Researcher: The target is the BRCT domain of Helicobacter pylori DNA ligase: KSSSVFNNKTIVLTGTLSKPRQEYAQMLENLGAKISSSVSAKTDFLIAGENPGSKLALAQKHGVSVLNEEELLKRLKELD

The starting binder is an antibody Fv: VH: EVTLKESGPALVKPTQTLTLTCTFSGFSLSTPGMEVGWIRQPPGKALEWLANILWDDRKYYNPSLKNRLTISKDTSKNQVVLTMTNMDPVDTATYYCARIQGEGFDVWGQGTMVTVSS VL: DIQMTQSPSSLSASVGDRVTITCLASEDIYGFLAWYQQKPGKAPKLLIYAADDLESGVPSRFSGSGSGTDYTLTISSLQPEDFATYYCQQRDSSSITFGGGTKVEIK

Backbone model:
């Protein structure tokens, strides 16, 4: 696993993204992230596409950092 | 309002090629994240996924059927076309097209029944 | 290739009962799981996406849960209109797989 901003981070993906969420999940897992299905206080990032549902509210409640797709892609490009 | 409608033959003979057209409205398949897929259901049986085509023209096929399937789109006509070769009576099913965002098919067509018999 | 094992294949229940349907994936699917309701002669209807997010217009008695390989659909108090067949569905990077379905019948 590479050393990156995502290494050892718990990440949740939600909402509509330009790629299937599984593709982003694999990219992030290859960078050392743990992908989780639910938001908790232990979640480091919520990746929120369009129409993110209840997970956005939970992230806000727990103080979880929220990234949109553009922000995610920028960080992924910085690791190339 | 998002709608999808399947069109094509109700009856196909064994060995023939089936061509189905999905005509949709209320969204564009050029919008990032949009996908259209095809699902079939033989009478009394479970749903079976066939293929998806994405906004960026990537295509995914059910591995057990991939040699028989071709999916394409015409974004200007709001259409997606599925072709399935070498039809057999076991392919008798209701065929659905549906929109997918993320992992779920959120809007479905009404389906079209295709019978394969001599 | 990810396999989805849905159980039970059928169940009988009374109006007001709590109903639980499970899906087991052959590998981690990261919560990218949907649940559908299908009534005879009709197209399936999306109920739950992303394992636990309720689709717009779906009654709150429906809920989803799970993580990793184990996922559950719960109907907290079964209503007459809930007698139907339910399907789970996963998506990985290259394919989509439905479970075998659970027929919920009136006792």
């Amino acid at each position: 696993k590479s050393s990156s901003v995502f290494n050892n981070k718990t990440i949740v993906l939600t909402g509509t993204l330009s790629k299937p969420r599984q593709e982003y999940a694999q990219m992030l897992e290859n960078l050392g992230a743990k992908i989780s299905s639910s938001v908790s206080a232990k979640t480091d990032f919520l990746i929120a596409g369009e129409n993110p549902g209840s997970k956005l509210a939970l992230a806000q409640k727990h103080g979880v950092s929220v990234l949109n797709e553009e922000e995610l892609l920028k960080r992924l490009k910085e690791l190339d | 309002e998002v709608t999808l409608k399947e069109s094509g033959p109700a009856l196909v003979k064994p060995t023939q090629t089936l061509t189905l057209t999905c005509t949709f409205s209320g969204f564009s398949l050029s919008t990032p994240g949009m996908e259209v897929g095809w699902i079939r259901q033989p009478p009394g049986k479970a749903l079976e996924w066939l293929a998806n085509i994405l906004w960026d023209d990537r295509k995914y096929y059910n591995p057990s059927l991939k040699n028989r399937l071709t999916i394409s789109k015409d974004t200007s006509k709001n259409q997606v076309v599925l072709t399935m070769t070498n039809m057999d009576p076991v392919d008798t099913a209701t065929y659905y097209c549906a929109r997918i965002q993320g992992e779920g098919f959120d809007v479905w067509g009404q389906g079209t029944m295709v019978t394969v018999s001599s | 290739d990810i396999q989805m094992t849905q159980s039970p294949s059928s169940l009988s229940a009374s109006v007001g009962d709590r109903v639980t349907i499970t899906c087991l994936a052959s590998e981690d699917i990261y919560g990218f799981l949907a649940w559908y309701q299908q009534k005879p002669g009709k197209a399936p209807k999306l109920l739950i996406y992303a394992a636990d997010d309720l689709e717009s217009g779906v009654p709150s008695r429906f809920s989803g849960s799970g993580s990793g390989t184990d996922y559950t659909l719960t109907i907290s108090s079964l209503q007459p209109e809930d007698f139907a067949t339910y399907y789970c569905q996963q998506r990985d990077s290259s394919s989509i797989t439905f479970g075998g379905g659970t027929k919920v019948e009136i006792k």

Where does it sit?

Modeller: Numbering each chain sequentially, the heavy chain meets the target's T16–P20 loop and the helical residues R21 and E23. The light chain covers the helix out to E29 and reaches I35, S37, S54 and K55. All structures and binding outcomes here are computer predictions, not measurements.

Researcher: Heavy-chain Y60 in CDR-H2 hydrogen-bonds to target E23, and light-chain D92 in CDR-L3 rests against target Q22. Does a mutant with Y60F and D92G bind more tightly or more loosely?

Modeller: More tightly, by prediction, so it becomes the template, the best design so far on which further mutations are made. F60 only grazes target P20 and E23, and G92 grazes Q22. Light-chain D52 and the S93 backbone gain hydrogen bonds to target S38 and Q22 respectively, while some packing on T16 and Q22 goes. Glycine may let CDR-L3 settle differently, but neither mutation is isolated.

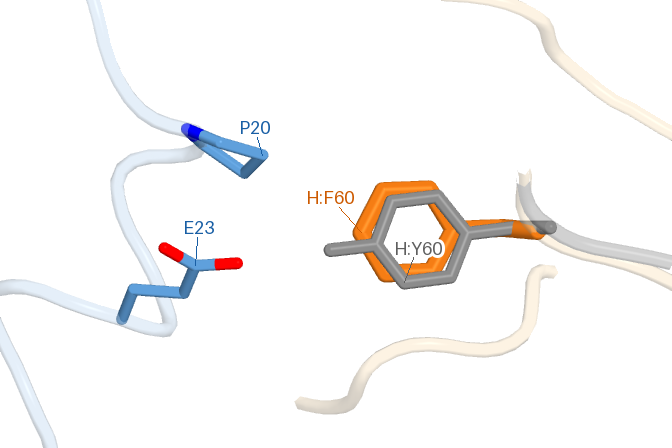
Heavy-chain Y60F, old side chain gray and new orange, with target P20 and E23 in blue. Here and below, any dashes link polar atoms that lie close in one sampled model; the discussion ignores those that don't recur across predictions.

Researcher: Heavy-chain W55 in CDR-H2 lies against target S18 and hydrogen-bonds to its backbone. Light-chain Y30 in CDR-L1 covers target A25, E29 and I35, hydrogen-bonding to E29. What do W55N and Y30L do to the complex?

Modeller: They are predicted to weaken it greatly, leaving no reliable pose. Asparagine lacks tryptophan's broad surface and leucine cannot hydrogen-bond to E29, so either could be responsible.

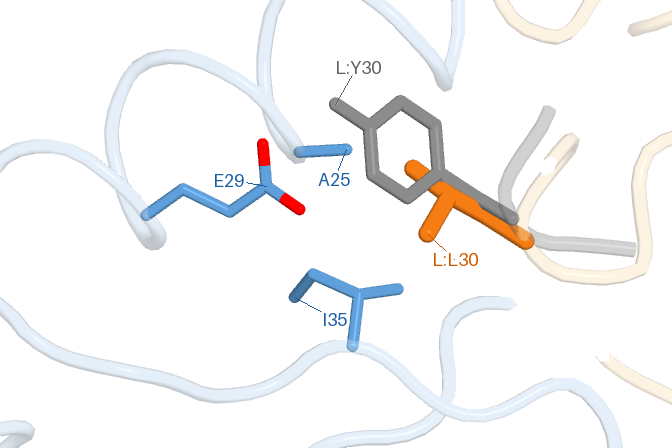
Light-chain Y30L with target A25, E29 and I35.

Researcher: Light-chain D52 in CDR-L2 hydrogen-bonds to target S38 and forms a salt bridge with K55, while light-chain S94 in CDR-L3 brushes target Q22. After D52T and S94T, how well does it bind?

Modeller: Probably far less well, and the model cannot place it confidently. Losing the acid near K55 may matter, as may fitting branched threonines into these loops.

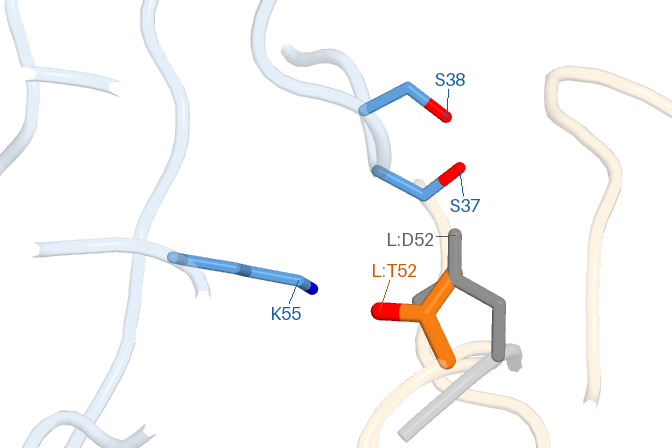
Light-chain D52T with target S37, S38 and K55.

Researcher: Heavy-chain F60I replaces the ring grazing target P20 and E23, and light-chain D52E lengthens the acid that meets target S38 and K55. Tighter or looser?

Modeller: Neither; predicted binding is about the same, and the template stays. I60 makes no lasting contact. E52 keeps the S38 hydrogen bond and lies against S38 and K55 without the salt bridge, suggesting that neither that bridge nor the ring is essential.

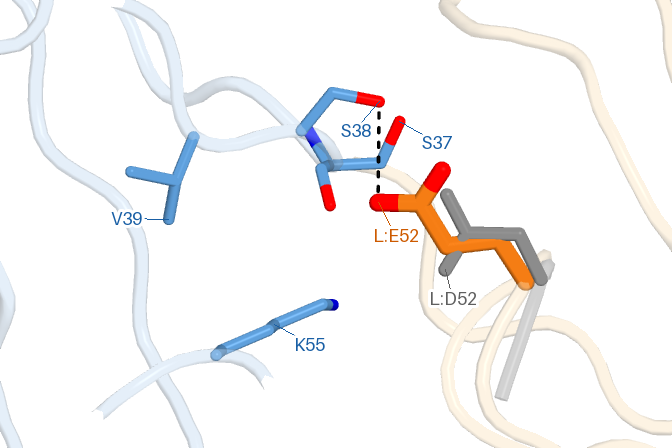
Light-chain D52E with target S37, S38, V39 and K55.

Researcher: Heavy-chain W55T removes the indole on target S18, and light-chain D52N neutralizes the acid beside target K55. What happens to the strength of the complex?

Modeller: It falls sharply in the prediction, with no dependable pose. Threonine is probably too small to replace tryptophan, though the lost charge could contribute.

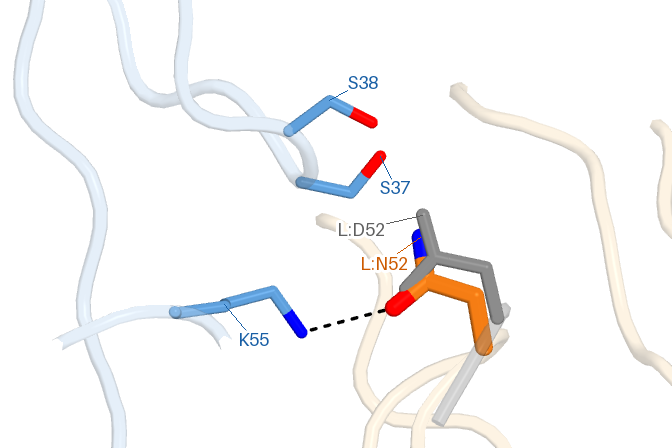
Light-chain D52N with target S37, S38 and K55.

Researcher: Light-chain D53 in CDR-L2 hydrogen-bonds to target S54 and pairs with K55. How well does the mutant bind with D53E plus heavy-chain W55Y, opposite target S18?

Modeller: Much less well, the model predicts, and its placement is uncertain. Both mutations keep the chemical class, so exact shape may matter at one or both positions.

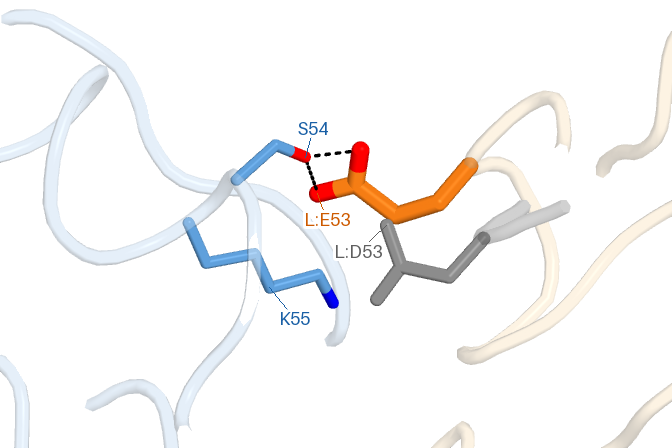
Light-chain D53E with target S54 and K55.

Researcher: Light-chain F32 in CDR-L1 nestles among target L13, R21, Q22 and A25, near where light-chain Y30 meets E29. Is binding tighter or looser with Y30N and F32Y?

Modeller: Far looser by prediction, without a trustworthy pose. The added hydroxyl may fit poorly near nonpolar L13 and A25, and asparagine may be too short to span E29 and I35.

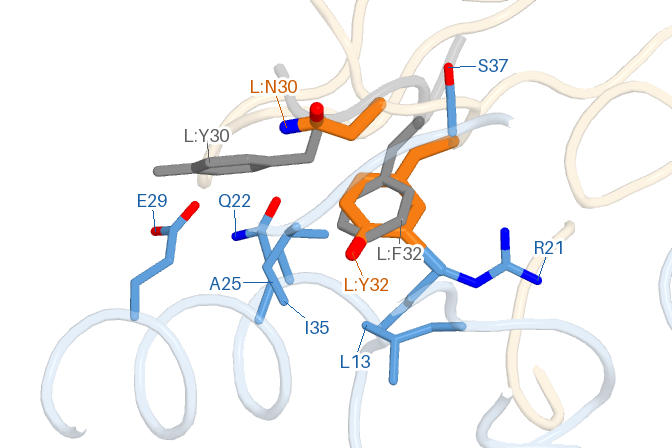
Light-chain F32Y and Y30N with target L13, R21, Q22, A25, E29, I35 and S37.

Researcher: Heavy-chain Q101 in CDR-H3 skims target T16 and N51. What does Q101H do alongside heavy-chain W55Y, at the contact with target S18?

Modeller: The pair greatly weakens the modelled complex, and no clear pose emerges. Every mutant lacking W55 fares badly, which suggests its indole suits the S18 backbone, although each carries another mutation.

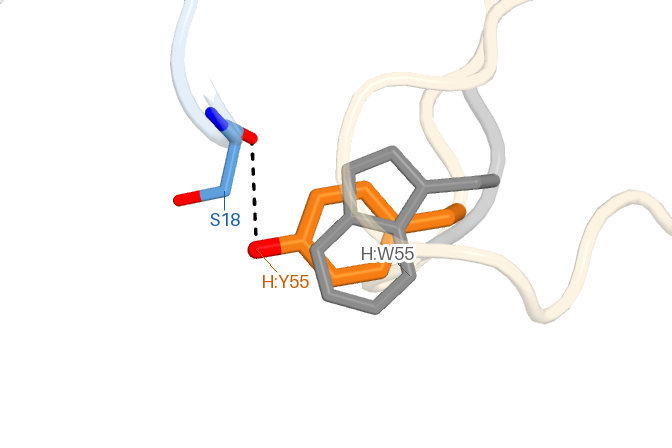
Heavy-chain W55Y with target S18.

Researcher: Heavy-chain G33 in CDR-H1 lightly touches target T16, L17 and S18. How is binding after G33L with light-chain Y30N, which replaces the ring on target A25, E29 and I35?

Modeller: It is expected to be much poorer, with no settled pose. Leucine may crowd the target loop, or asparagine may give up the tyrosine's contacts.

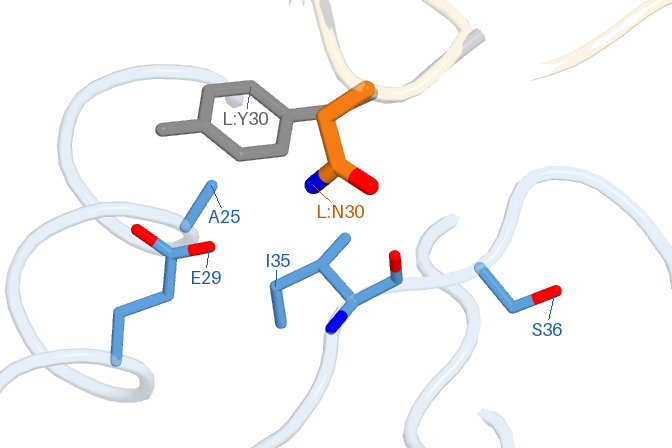
Light-chain Y30N, laid onto the earlier design's pose, with target A25, E29, I35 and S36.

Researcher: Heavy-chain E103 in CDR-H3 lies against target R21, forms a salt bridge with it and hydrogen-bonds to the G15 backbone. Does E103D, with heavy-chain Q101R beside target T16 and N51, tighten or loosen binding?

Modeller: The pair tightens predicted binding, and this mutant becomes the template. D103 keeps only the salt bridge, and R101 still just skims T16 and N51. The contacts do not explain the gain.

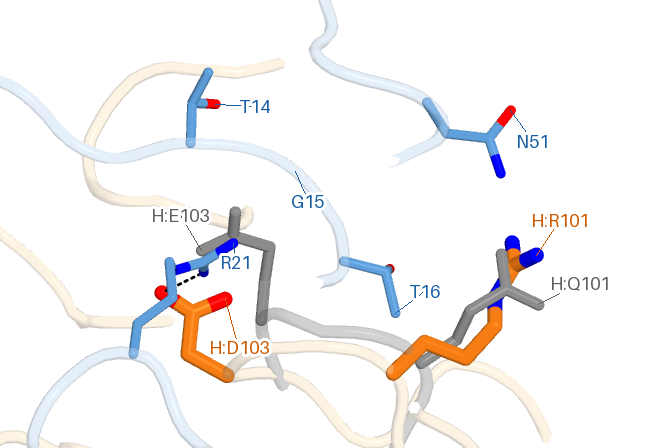
Heavy-chain E103D and Q101R with target T14, G15, T16, R21 and N51.

Researcher: Heavy-chain R58 in CDR-H2 forms a salt bridge with target E23, as heavy-chain D103 does with target R21. What do R58N and D103L do to the complex?

Modeller: They weaken it severely in the model, which finds no convincing pose. Both charged partners of the helix disappear, a plausible cause, though their shares cannot be separated.

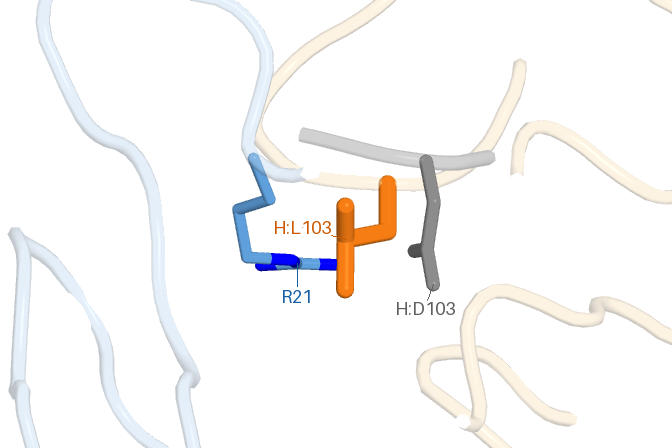
Heavy-chain D103L, laid onto the earlier design's pose, with target R21.

Researcher: Heavy-chain P32 in CDR-H1 brushes target S18. After P32E and heavy-chain R58K, at the bridge to target E23, how well does it bind?

Modeller: Probably far less well, with no reliable predicted pose. Keeping the positive charge is not enough in this pair. Lysine may miss arginine's hydrogen-bond geometry, or losing proline may unsettle CDR-H1.

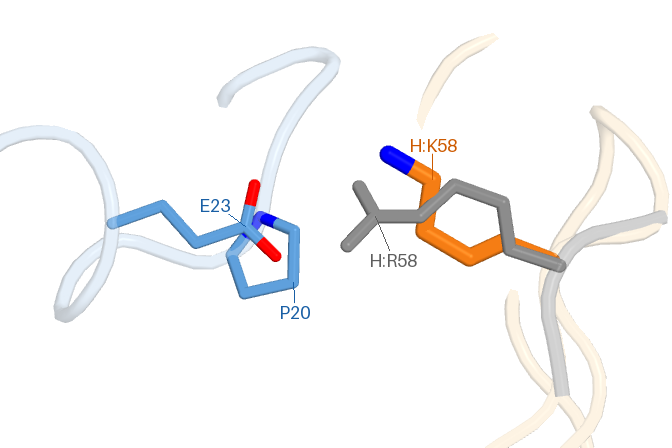
Heavy-chain R58K, laid onto the earlier design's pose, with target P20 and E23.

Researcher: Heavy-chain G104 in CDR-H3 has no lasting target contact, while light-chain Y30 covers target A25, E29 and I35. Is a mutant with G104A and Y30K tighter or looser?

Modeller: Tighter, by prediction, and it becomes the template. K30 lies along E29 and I35 and forms a salt bridge with E29. Target R21 gains backbone-mediated hydrogen bonds with heavy-chain G102 and D103, and target T14 bonds to light-chain D53, while heavy-chain F60 loses packing on target P20. Lysine plausibly supplies both reach and complementary charge, and alanine may steady CDR-H3, so either could help.

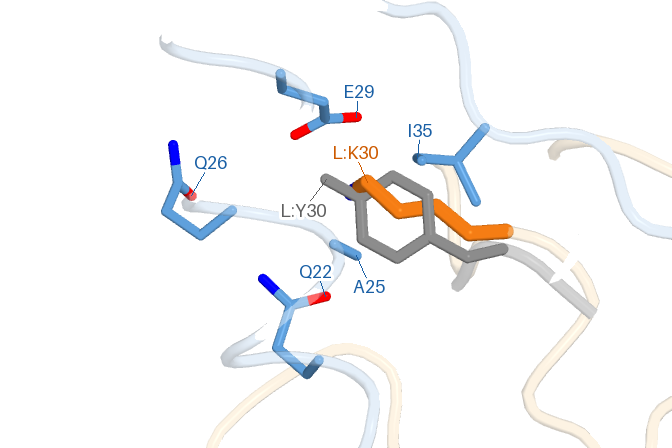
Light-chain Y30K with target Q22, A25, Q26, E29 and I35.

Researcher: Light-chain F32 contacts target L13, R21, Q22 and A25, and light-chain S93 in CDR-L3 grazes Q22. What do F32L and S93N do to the complex?

Modeller: They are predicted to weaken it greatly. L32 keeps R21 and Q22 but loses L13 and A25, while N93 still grazes Q22. Lost hydrophobic packing is the likelier cause.

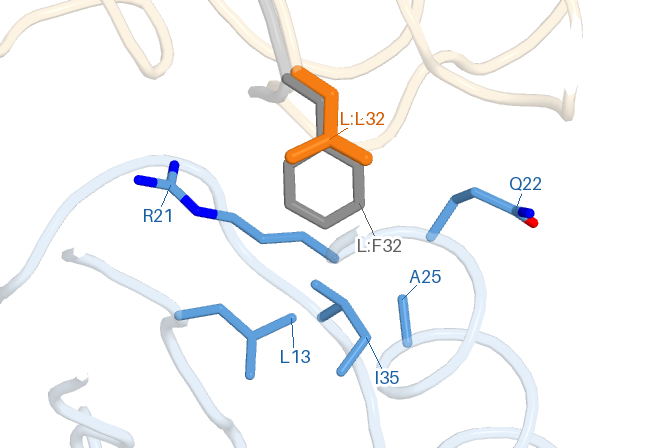
Light-chain F32L with target L13, R21, Q22, A25 and I35.

Researcher: Heavy-chain E35 in CDR-H1 just reaches target P20, and light-chain R91 in CDR-L3 presses against it. After E35S and R91M, how well does it bind?

Modeller: Less well, the model predicts. S35 has no stable contact, and M91 leaves P20 and only brushes Q22. The backbone-mediated bonds between CDR-H3 and target R21 also go, so the original residues may help position that loop.

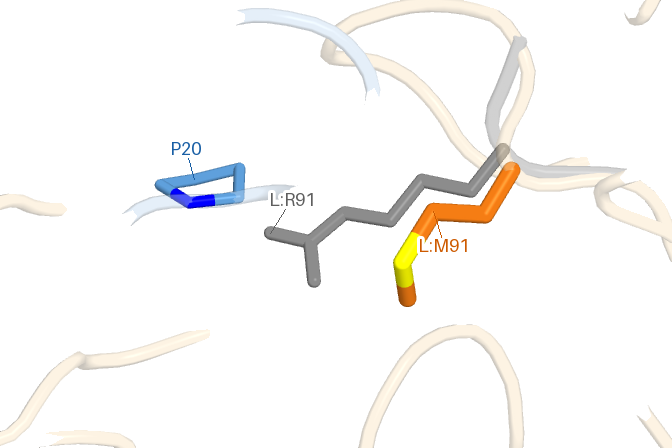
Light-chain R91M with target P20.

Researcher: Which design is best overall?

Modeller: The template carrying heavy-chain Y60F, Q101R, E103D and G104A with light-chain Y30K and D92G. It is predicted to bind far better than the start, with a confidently modelled interface.

Its sequence is: VH: EVTLKESGPALVKPTQTLTLTCTFSGFSLSTPGMEVGWIRQPPGKALEWLANILWDDRKFYNPSLKNRLTISKDTSKNQVVLTMTNMDPVDTATYYCARIRGDAFDVWGQGTMVTVSS VL: DIQMTQSPSSLSASVGDRVTITCLASEDIKGFLAWYQQKPGKAPKLLIYAADDLESGVPSRFSGSGSGTDYTLTISSLQPEDFATYYCQQRGSSSITFGGGTKVEIK

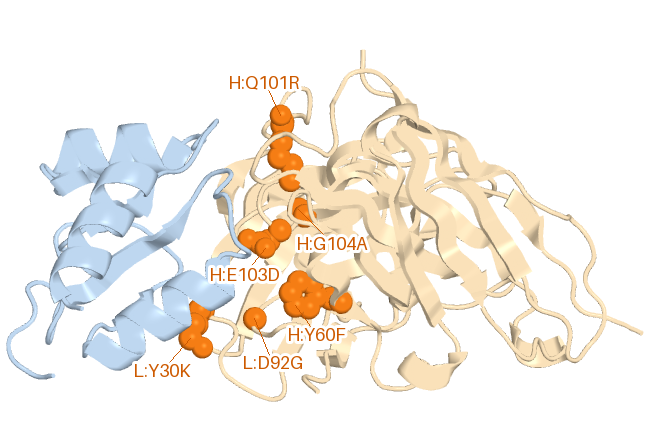
The final complex, target pale blue and binder pale orange, with side chains that differ from the start as orange spheres.

Researcher: What does this target want from a binder?

Modeller: The predictions favor complementary charges around well-fitted aromatics, although paired mutations make each assignment an inference. In the heavy chain, that means tryptophan at 55 against target S18, arginine at 58 for E23 and aspartate at 103 for R21. In the light chain, it means phenylalanine at 32 reaching target L13 and A25, a long hydrogen-bond donor such as lysine at 30 for E29, arginine at 91 on P20, and acids at 52 and 53 near K55.

Heavy-chain 60 appears tolerant, and light-chain 52 accepts either acid. The predictions disfavor replacing heavy-chain W55 or light-chain F32, even with tyrosine, removing the charged partners, or putting a shorter neutral side chain at light-chain 30.